Student: A tyrosine stands out from a helix at the heart of this site, with leucines nearby. The target is the flagellar protein FliT from Marinagarivorans, and the binder is a nanobody.

Target: MPLVCSSLVDVIRTRKAMQTAFEVGDWDGVKACDERLGRMLDAAFSDDNRDNTALVAELEKVLAMYARVVTYLPEATAQRWLCATQTP

Starting nanobody: QVQLQESGGGLVQAGGSLRLSCAASGRTSSNAPMGWFRQAPGKEREFVATVLMLSGRAVYADFVKGRFTLSRDNAKNMVYLQMNSLKPEDTAVYYCGAIEYDPGDPLGKAIRYWGQGTQVTVSS

Co-folded model of the target and the binder:
Amino acid sequence: MPLVCSSLVDVIRTRKAMQTAFEVGDWDGVKACDERLGRMLDAAFSDDNRDNTALVAELEKVLAMYARVVTYLPEATAQRWLCATQTP
Amino acid sequence: QVQLQESGGGLVQAGGSLRLSCAASGRTSSNAPMGWFRQAPGKEREFVATVLMLSGRAVYADFVKGRFTLSRDNAKNMVYLQMNSLKPEDTAVYYCGAIEYDPGDPLGKAIRYWGQGTQVTVSS
């Protein structure tokens, strides 16, 4: 019996990995998770079998995690990361 | 205290376009997530679009992808939603939402803020 869609599982796992990286101060890991999380969210919202209520609830957890990340980053550093994500 | 002010709603015919704006003030970080939700009469509020801070990627609900474009101007603390090819089913109150984390309470919860909403009505 499936518990969740595989695309939603990927989002959850990536959010948790980002939280772990943030908690240990691994900013490169946070950035890598950010890049992966964008792709995982795109896939999840395009999944015809998605549980939309569960996916939106997970997105809200993702956004709360982002709020935590930006709280502890200097604004200039956050801007440099936004510019850097456009390169590769 | 975070305050959000939506504007740009109105009455438009099917196939038309509107641009919604959300002005934010009182935020602790201009890079904290902001996005759009909507609520039609008798329905639950539903996600429309948001931007992820670090990736700069916009994420859209499946029902609006391809027709709506989210953009932001961090210098002005503004988020925009360009809505094209509008359908009667897009009729709703559109809310700008922001989420903040209190740096004085690092163990506390993120706080969600909402604007007053702006009405979008799409006639057939």

How do they meet?

Tutor: Every structure and binding outcome here comes from computation, not measurement. That tyrosine, target Tyr66, lies against the nanobody's CDR1 and CDR2 loops, while CDR3 covers the same helix from Leu63 to Tyr72. Numbering is sequential along each chain, not an antibody scheme. Mutations are always in the binder, and the residues they contact are the target's. Each mutant is compared with the incumbent, the best design so far.

Student: Take Arg57→Tyr + Val59→Pro + Ile99→Val. In CDR2, Arg57 touches Gly38 and forms a salt bridge with Asp42, and Val59 meets Leu41 and Phe45. In CDR3, Ile99 rests on Leu63 and Ala64.

Tutor: This mutant ranks worse. Tyr57 hydrogen-bonds to Asp42, Val99 trades Ala64 for Ala67, and Pro59 loses Phe45. That lost hydrophobic contact may contribute.

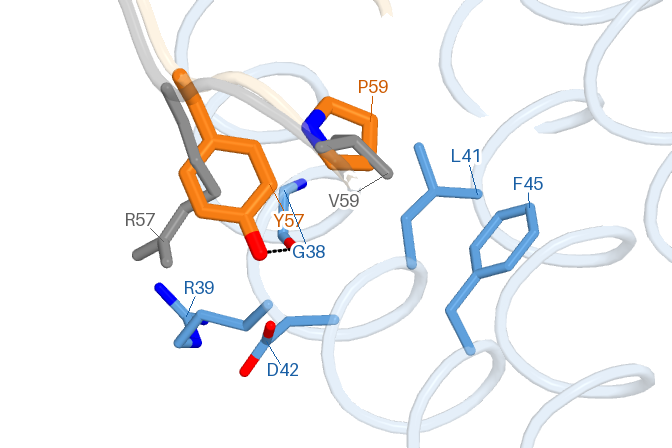
Arg57→Tyr + Val59→Pro near target Leu41, Asp42 and Phe45, with old side chains gray, new ones orange and target residues blue. Throughout, dashed lines are the polar contacts of just the one model drawn; the text follows the consensus of the predictions, so the two can differ.

Student: What about Arg57→Tyr + Ile99→Ala, again changing the partners of Asp42 and Leu63?

Tutor: It is predicted to bind worse. Tyr57 touches Asp42 without a hydrogen bond, and Ala99 hardly reaches the helix. Target Leu63 gains binder Ala110 but loses binder Pro33 and Thr50, suggesting looser packing.

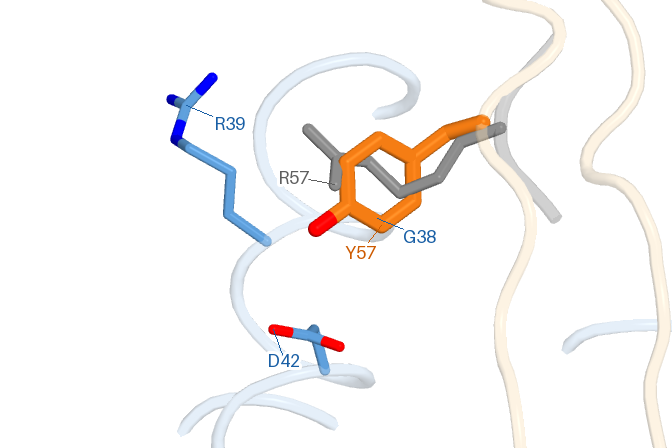
Arg57→Tyr beside target Gly38, Arg39 and Asp42.

Student: And Leu54→Ile + Ile99→Val? Leu54, in CDR2, lies against Asp34, Tyr66 and Trp81.

Tutor: The ranking is about the same, so the incumbent stays. Ile54 keeps those partners, and Val99 meets Leu63 and Ala67. Similar aliphatic side chains seem able to stand in here.

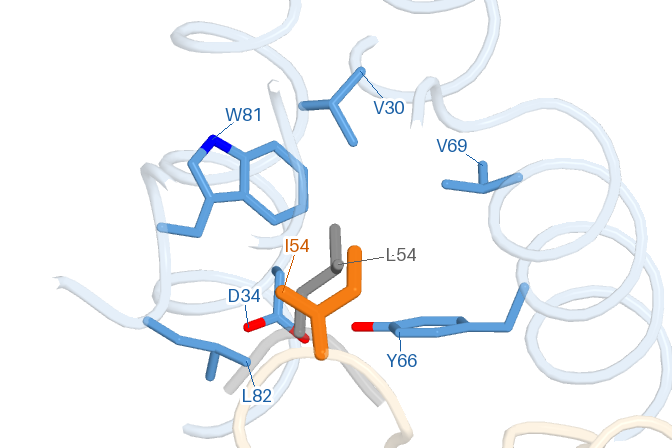
Leu54→Ile among target Asp34, Tyr66 and Trp81.

Student: Thr50, in CDR2, sits against Leu59 and Leu63. What does Thr50→Ile + Arg57→Ser do?

Tutor: The calculation strongly disfavors it. Ile50 loses Leu59, and Ser57 only grazes Gly38. Binder Lys65 takes up a salt bridge with Asp42 and other contacts shift, apparently without making up for those losses.

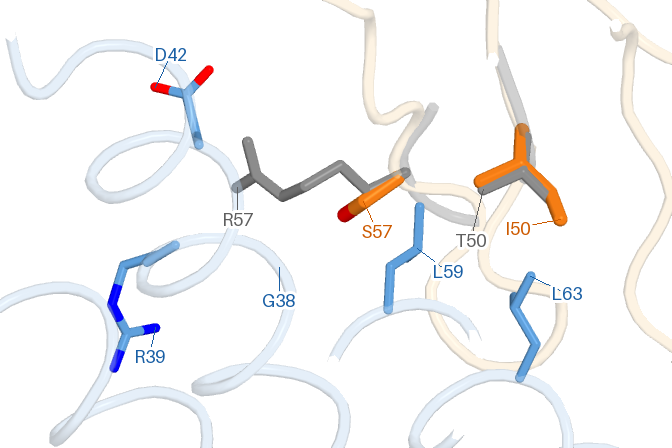
Thr50→Ile + Arg57→Ser with target Gly38, Asp42, Leu59 and Leu63.

Student: How about Ser55→His + Arg57→Ile? Ser55, in CDR2, has a backbone hydrogen bond with Asp34.

Tutor: Predicted binding is essentially unchanged, and neither mutation is kept. His55 touches Leu82 instead, and Ile57 retains only Gly38. The salt bridge from position 57 therefore looks dispensable, at least in this combination.

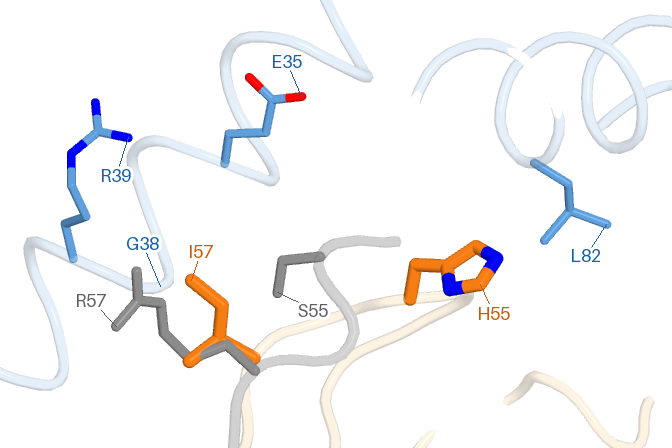
Ser55→His + Arg57→Ile near target Gly38 and Leu82, with the old binder laid onto the new pose.

Student: Consider Ser30→Tyr + Met53→Ile. Ser30, in CDR1, has no steady partner, and Met53, in CDR2, just brushes Tyr66, Val70 and Leu82.

Tutor: It ranks about level with the incumbent, which stays. Tyr30 skims Val70 and Glu75, and Ile53 settles against Tyr66 and Val70, perhaps too little added contact to matter.

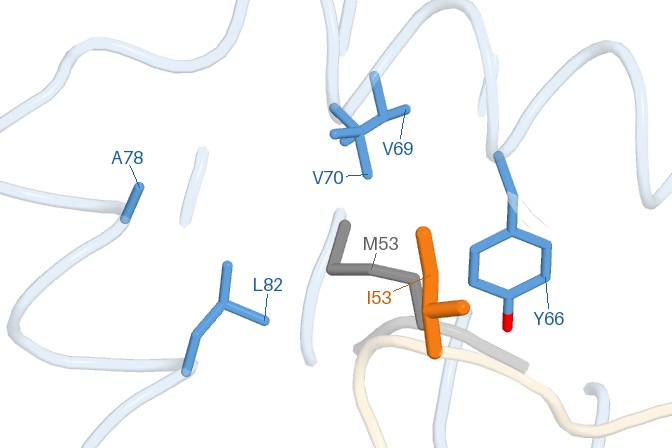
Met53→Ile near target Tyr66, Val70 and Leu82.

Student: What of Leu52→Ile + Met53→Val + Ala110→Phe? Leu52, in CDR2, contacts Leu41 and Tyr66, and Ala110, in CDR3, contacts Ala64.

Tutor: The calculation has no real preference, so nothing carries forward. Ile52 keeps its partners, Val53 makes only light contact, and Phe110 extends to Ala67 and Arg68. The contacts don't explain why that wider reach brings no gain.

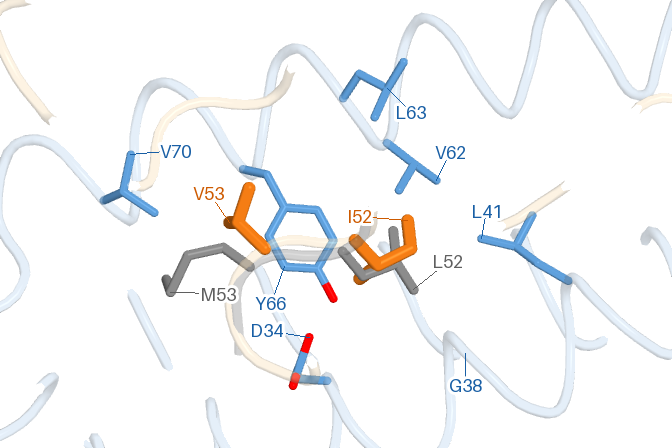
Leu52→Ile + Met53→Val with target Leu41, Tyr66 and Val70.

Student: And Asn31→Asp + Ile99→Gly? Asn31, in CDR1, leans on Val70, and Ile99 still covers Leu63 and Ala64.

Tutor: This is expected to be a weaker binder. Asp31 keeps Val70 and binder Arg57 gains Arg39, but Gly99 makes no lasting contact. Removing a side chain from beside Leu63 is a likely cost, though the new charge could also matter.

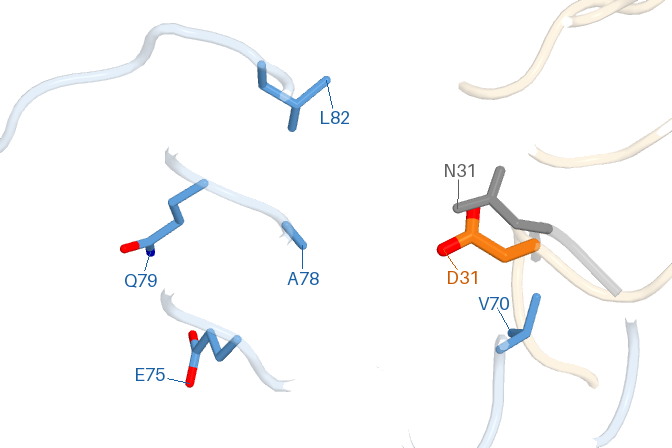
Asn31→Asp near target Val70, Glu75 and Leu82.

Student: What happens with Arg57→His + Ile99→Leu + Ala110→Val, at the positions facing Asp42, Leu63 and Ala64?

Tutor: It is predicted to bind better and becomes the incumbent. His57 hydrogen-bonds to Asp42 and to the backbone of Gly38, which glycine leaves accessible. Leu99 holds Leu63, and Val110 spans Ala64, Ala67 and Arg68. The hydrogen bonds and broader packing may both help, but their effects can't be separated.

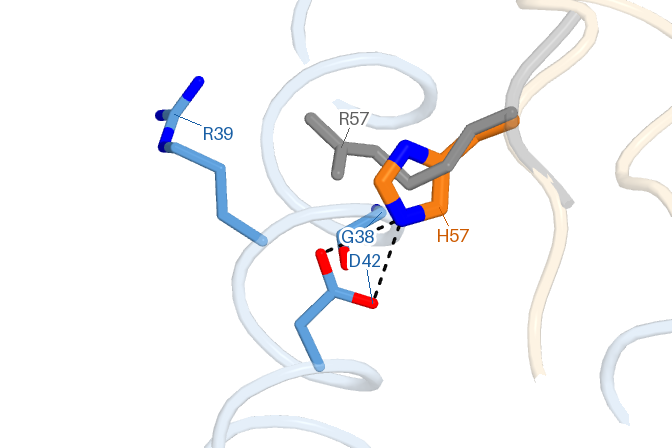
Arg57→His beside target Gly38, Arg39 and Asp42.

Student: From there, take Thr50→Asp + Ser55→Gly + Arg112→Met. Thr50 meets Leu59 and Leu63, Ser55 bonds to Asp34, and Arg112, in CDR3, forms a salt bridge with Glu60.

Tutor: That ranks far worse. The nanobody can't be placed reliably, so its new contacts are unknown. Burying a carboxylate against leucines is plausibly costly, and methionine cannot form a salt bridge.

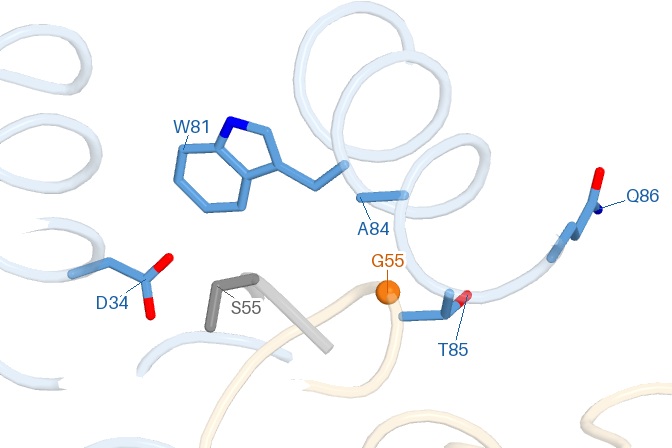
Ser55→Gly near target Asp34 and Trp81, with the mutant laid onto the earlier design's pose.

Student: Pro33, in CDR1, nestles against Leu63, Tyr66 and Ala67. How does Pro33→Trp + Thr50→Leu fare?

Tutor: The pair is predicted to impair binding greatly. Leu50 keeps both leucines, but Trp33 retains only Leu63, and the pose shifts. Binder Phe47 loses Val56, and binder Val110 loses Arg68. Tryptophan is probably too bulky for the proline's place.

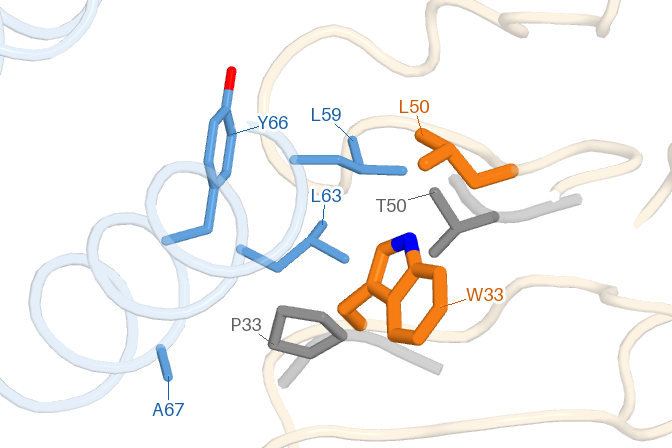
Pro33→Trp + Thr50→Leu with target Leu59, Leu63, Tyr66 and Ala67.

Student: And Thr50→Val + Leu54→Val + Gly108→Leu? Thr50 has its leucines, Leu54 has Asp34, Tyr66 and Trp81, and Gly108, in CDR3, grazes Arg68.

Tutor: The calculation disfavors it. Val50 loses Leu59, Val54 exchanges Tyr66 for Lys31, and Leu108 finds no steady partner. The same contacts of binder Phe47 and Val110 disappear again. Thinner hydrophobic coverage may be responsible.

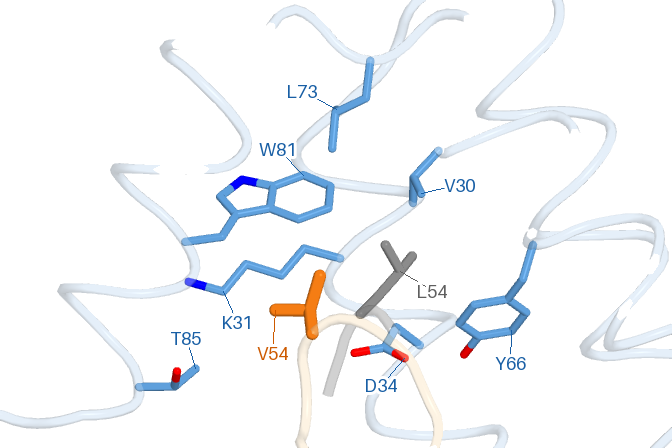
Leu54→Val among target Lys31, Asp34, Tyr66 and Trp81.

Student: What about Ser55→Thr + Pro103→Phe? Ser55 bonds to Asp34, while Pro103, in CDR3, lightly touches Thr71 and Tyr72.

Tutor: A weaker binder is expected. Thr55 keeps the backbone bond, adds further hydrogen bonding to Asp34 and touches Glu35, while Phe103 rests on Thr71. These contacts don't account for the decline.

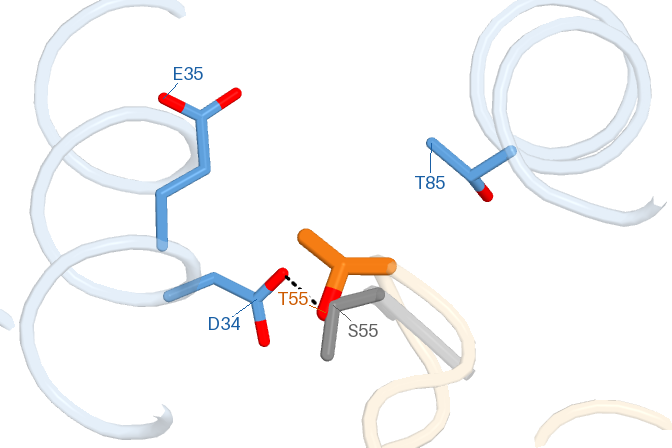
Ser55→Thr beside target Asp34, Glu35 and Thr85.

Student: Consider Met53→Pro + Tyr101→Phe. Met53 now lies against Tyr66, and Tyr101, in CDR3, covers Ala67, Arg68, Thr71 and Tyr72.

Tutor: The calculation favors this mutant, making it the incumbent. Pro53 meets Val70 as well as Tyr66, and Phe101 keeps all the tyrosine's partners, so the hydroxyl seems unnecessary. Proline may also stiffen CDR2, though either mutation could supply the gain.

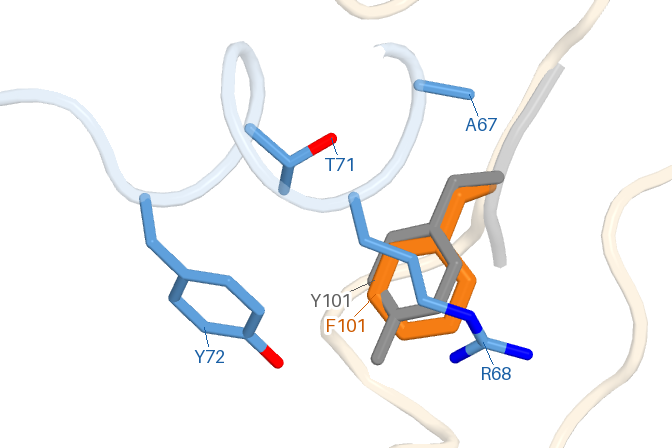
Tyr101→Phe against target Ala67, Arg68, Thr71 and Tyr72.

Student: How about Asn31→Val + Leu52→Tyr + Arg112→Lys? Asn31 touches Val70, Leu52 touches Leu41 and Tyr66, and Arg112 pairs with Glu60.

Tutor: It is predicted to bind far worse. Val31 adds Leu82, and Tyr52 adds Leu37, Val62 and a hydrogen bond to Tyr66, but Lys112 loses Glu60. Crowding by the ring and the missing salt bridge may outweigh the extra contacts.

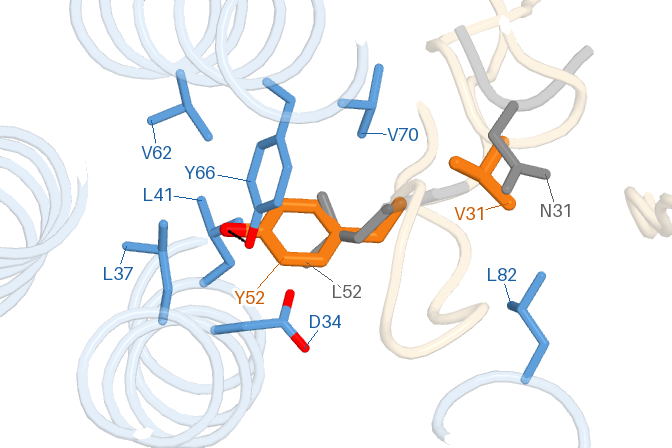
Asn31→Val + Leu52→Tyr with target Leu37, Leu41, Tyr66, Val70 and Leu82.

Student: And Leu52→Phe + Leu99→Gly, where Leu52 meets Leu41 and Tyr66, and Leu99 meets Leu63?

Tutor: This is expected to be a much weaker binder, and no trustworthy arrangement of the complex emerges. Both an aromatic at 52 and glycine at 99 appear in earlier disfavored mutants, so crowding at one spot and a gap at the other is a reasonable guess.

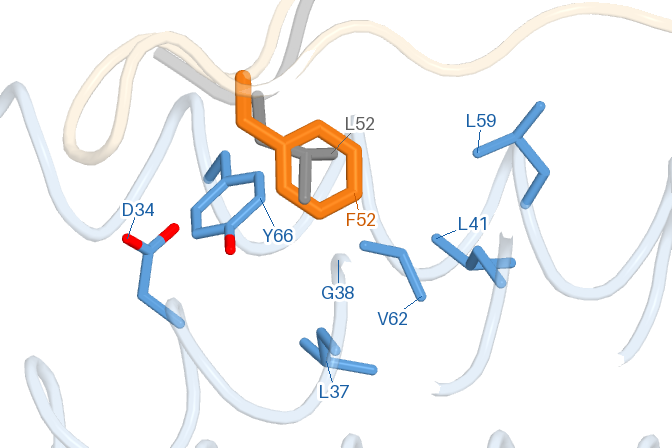
Leu52→Phe with target Leu37, Leu41, Val62 and Tyr66.

Student: What does Leu52→Ile + Arg112→Lys do to the contacts with Leu41, Tyr66 and Glu60?

Tutor: The mutant ranks worse, although all those contacts survive, including the salt bridge. Binder Pro53 does lose Val70. Since Ile52 also appears in a neutral mutant, the cost may come from lysine, or from how isoleucine fits beside the new proline.

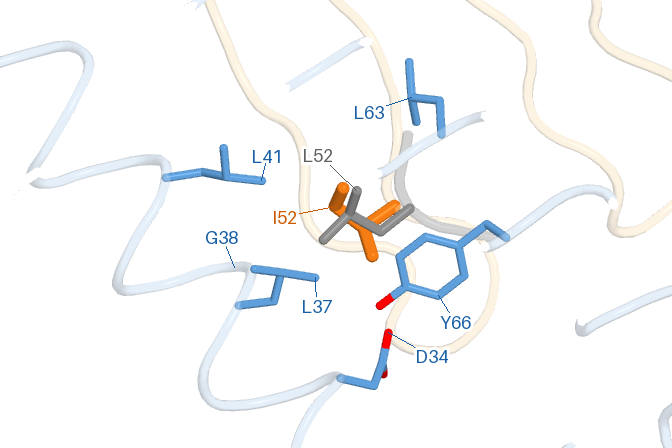
Leu52→Ile near target Leu41, Leu63 and Tyr66.

Student: Take Ala32→Met + Leu99→Trp. Ala32, in CDR1, scarcely reaches Val70, and Leu99 rests on Leu63.

Tutor: Together they are predicted to improve binding, and both are kept. Met32 has no steady target contact, while Trp99 spreads across Glu60 and Leu63. The broad ring is the likelier contributor, but methionine could act indirectly by shaping CDR1.

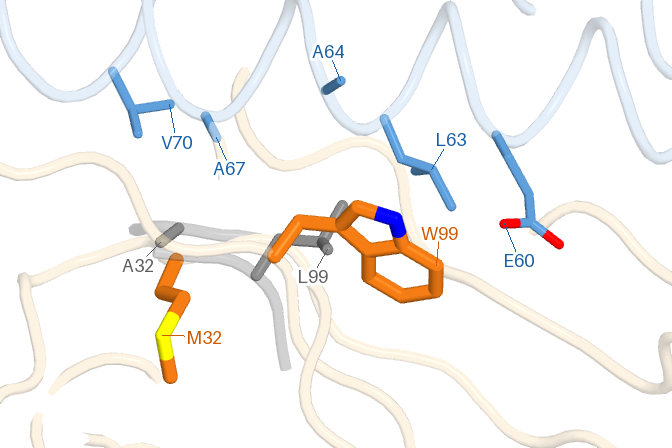
Ala32→Met + Leu99→Trp with target Glu60, Leu63 and Val70.

Student: Which design is best overall?

Tutor: That one, which ranks far better than the start and has a confidently predicted interface. It carries Ala32→Met + Met53→Pro + Arg57→His + Ile99→Trp + Tyr101→Phe + Ala110→Val.

Final nanobody: QVQLQESGGGLVQAGGSLRLSCAASGRTSSNMPMGWFRQAPGKEREFVATVLPLSGHAVYADFVKGRFTLSRDNAKNMVYLQMNSLKPEDTAVYYCGAWEFDPGDPLGKVIRYWGQGTQVTVSS

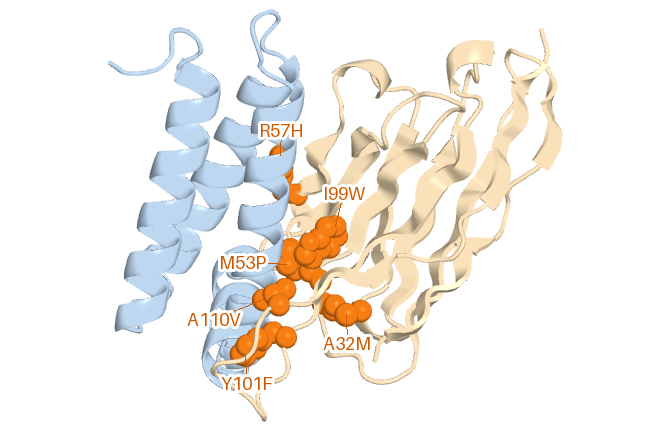
The final complex, with the target pale blue, the binder pale orange and side chains that differ from the start as orange spheres.

Student: So what does this target want from a binder?

Tutor: The predictions favor close hydrophobic coverage of target Leu41, Leu59, Leu63 and Tyr66, though every mutant combines mutations, so individual preferences are inferred. On the binder, that means compact residues at Pro33, Thr50 and Pro53, and aliphatic ones at Leu52, Leu54 and Val59, supported by framework Phe47. CDR3 has room for more bulk, with Trp99, Phe101 and Val110 lying along the helix.

Around that patch, the favored design matches the target's charges: binder His57 hydrogen-bonds to target Asp42, binder Arg112 pairs with target Glu60, and framework Asp62, never varied, pairs with target Arg50.

The predictions argue against combinations that replace Thr50, put an aromatic ring at 33 or 52, shrink 99 to alanine or glycine, or give up Arg112. Extra contacts alone are a poor guide, and a side chain's size and polarity need to suit its place.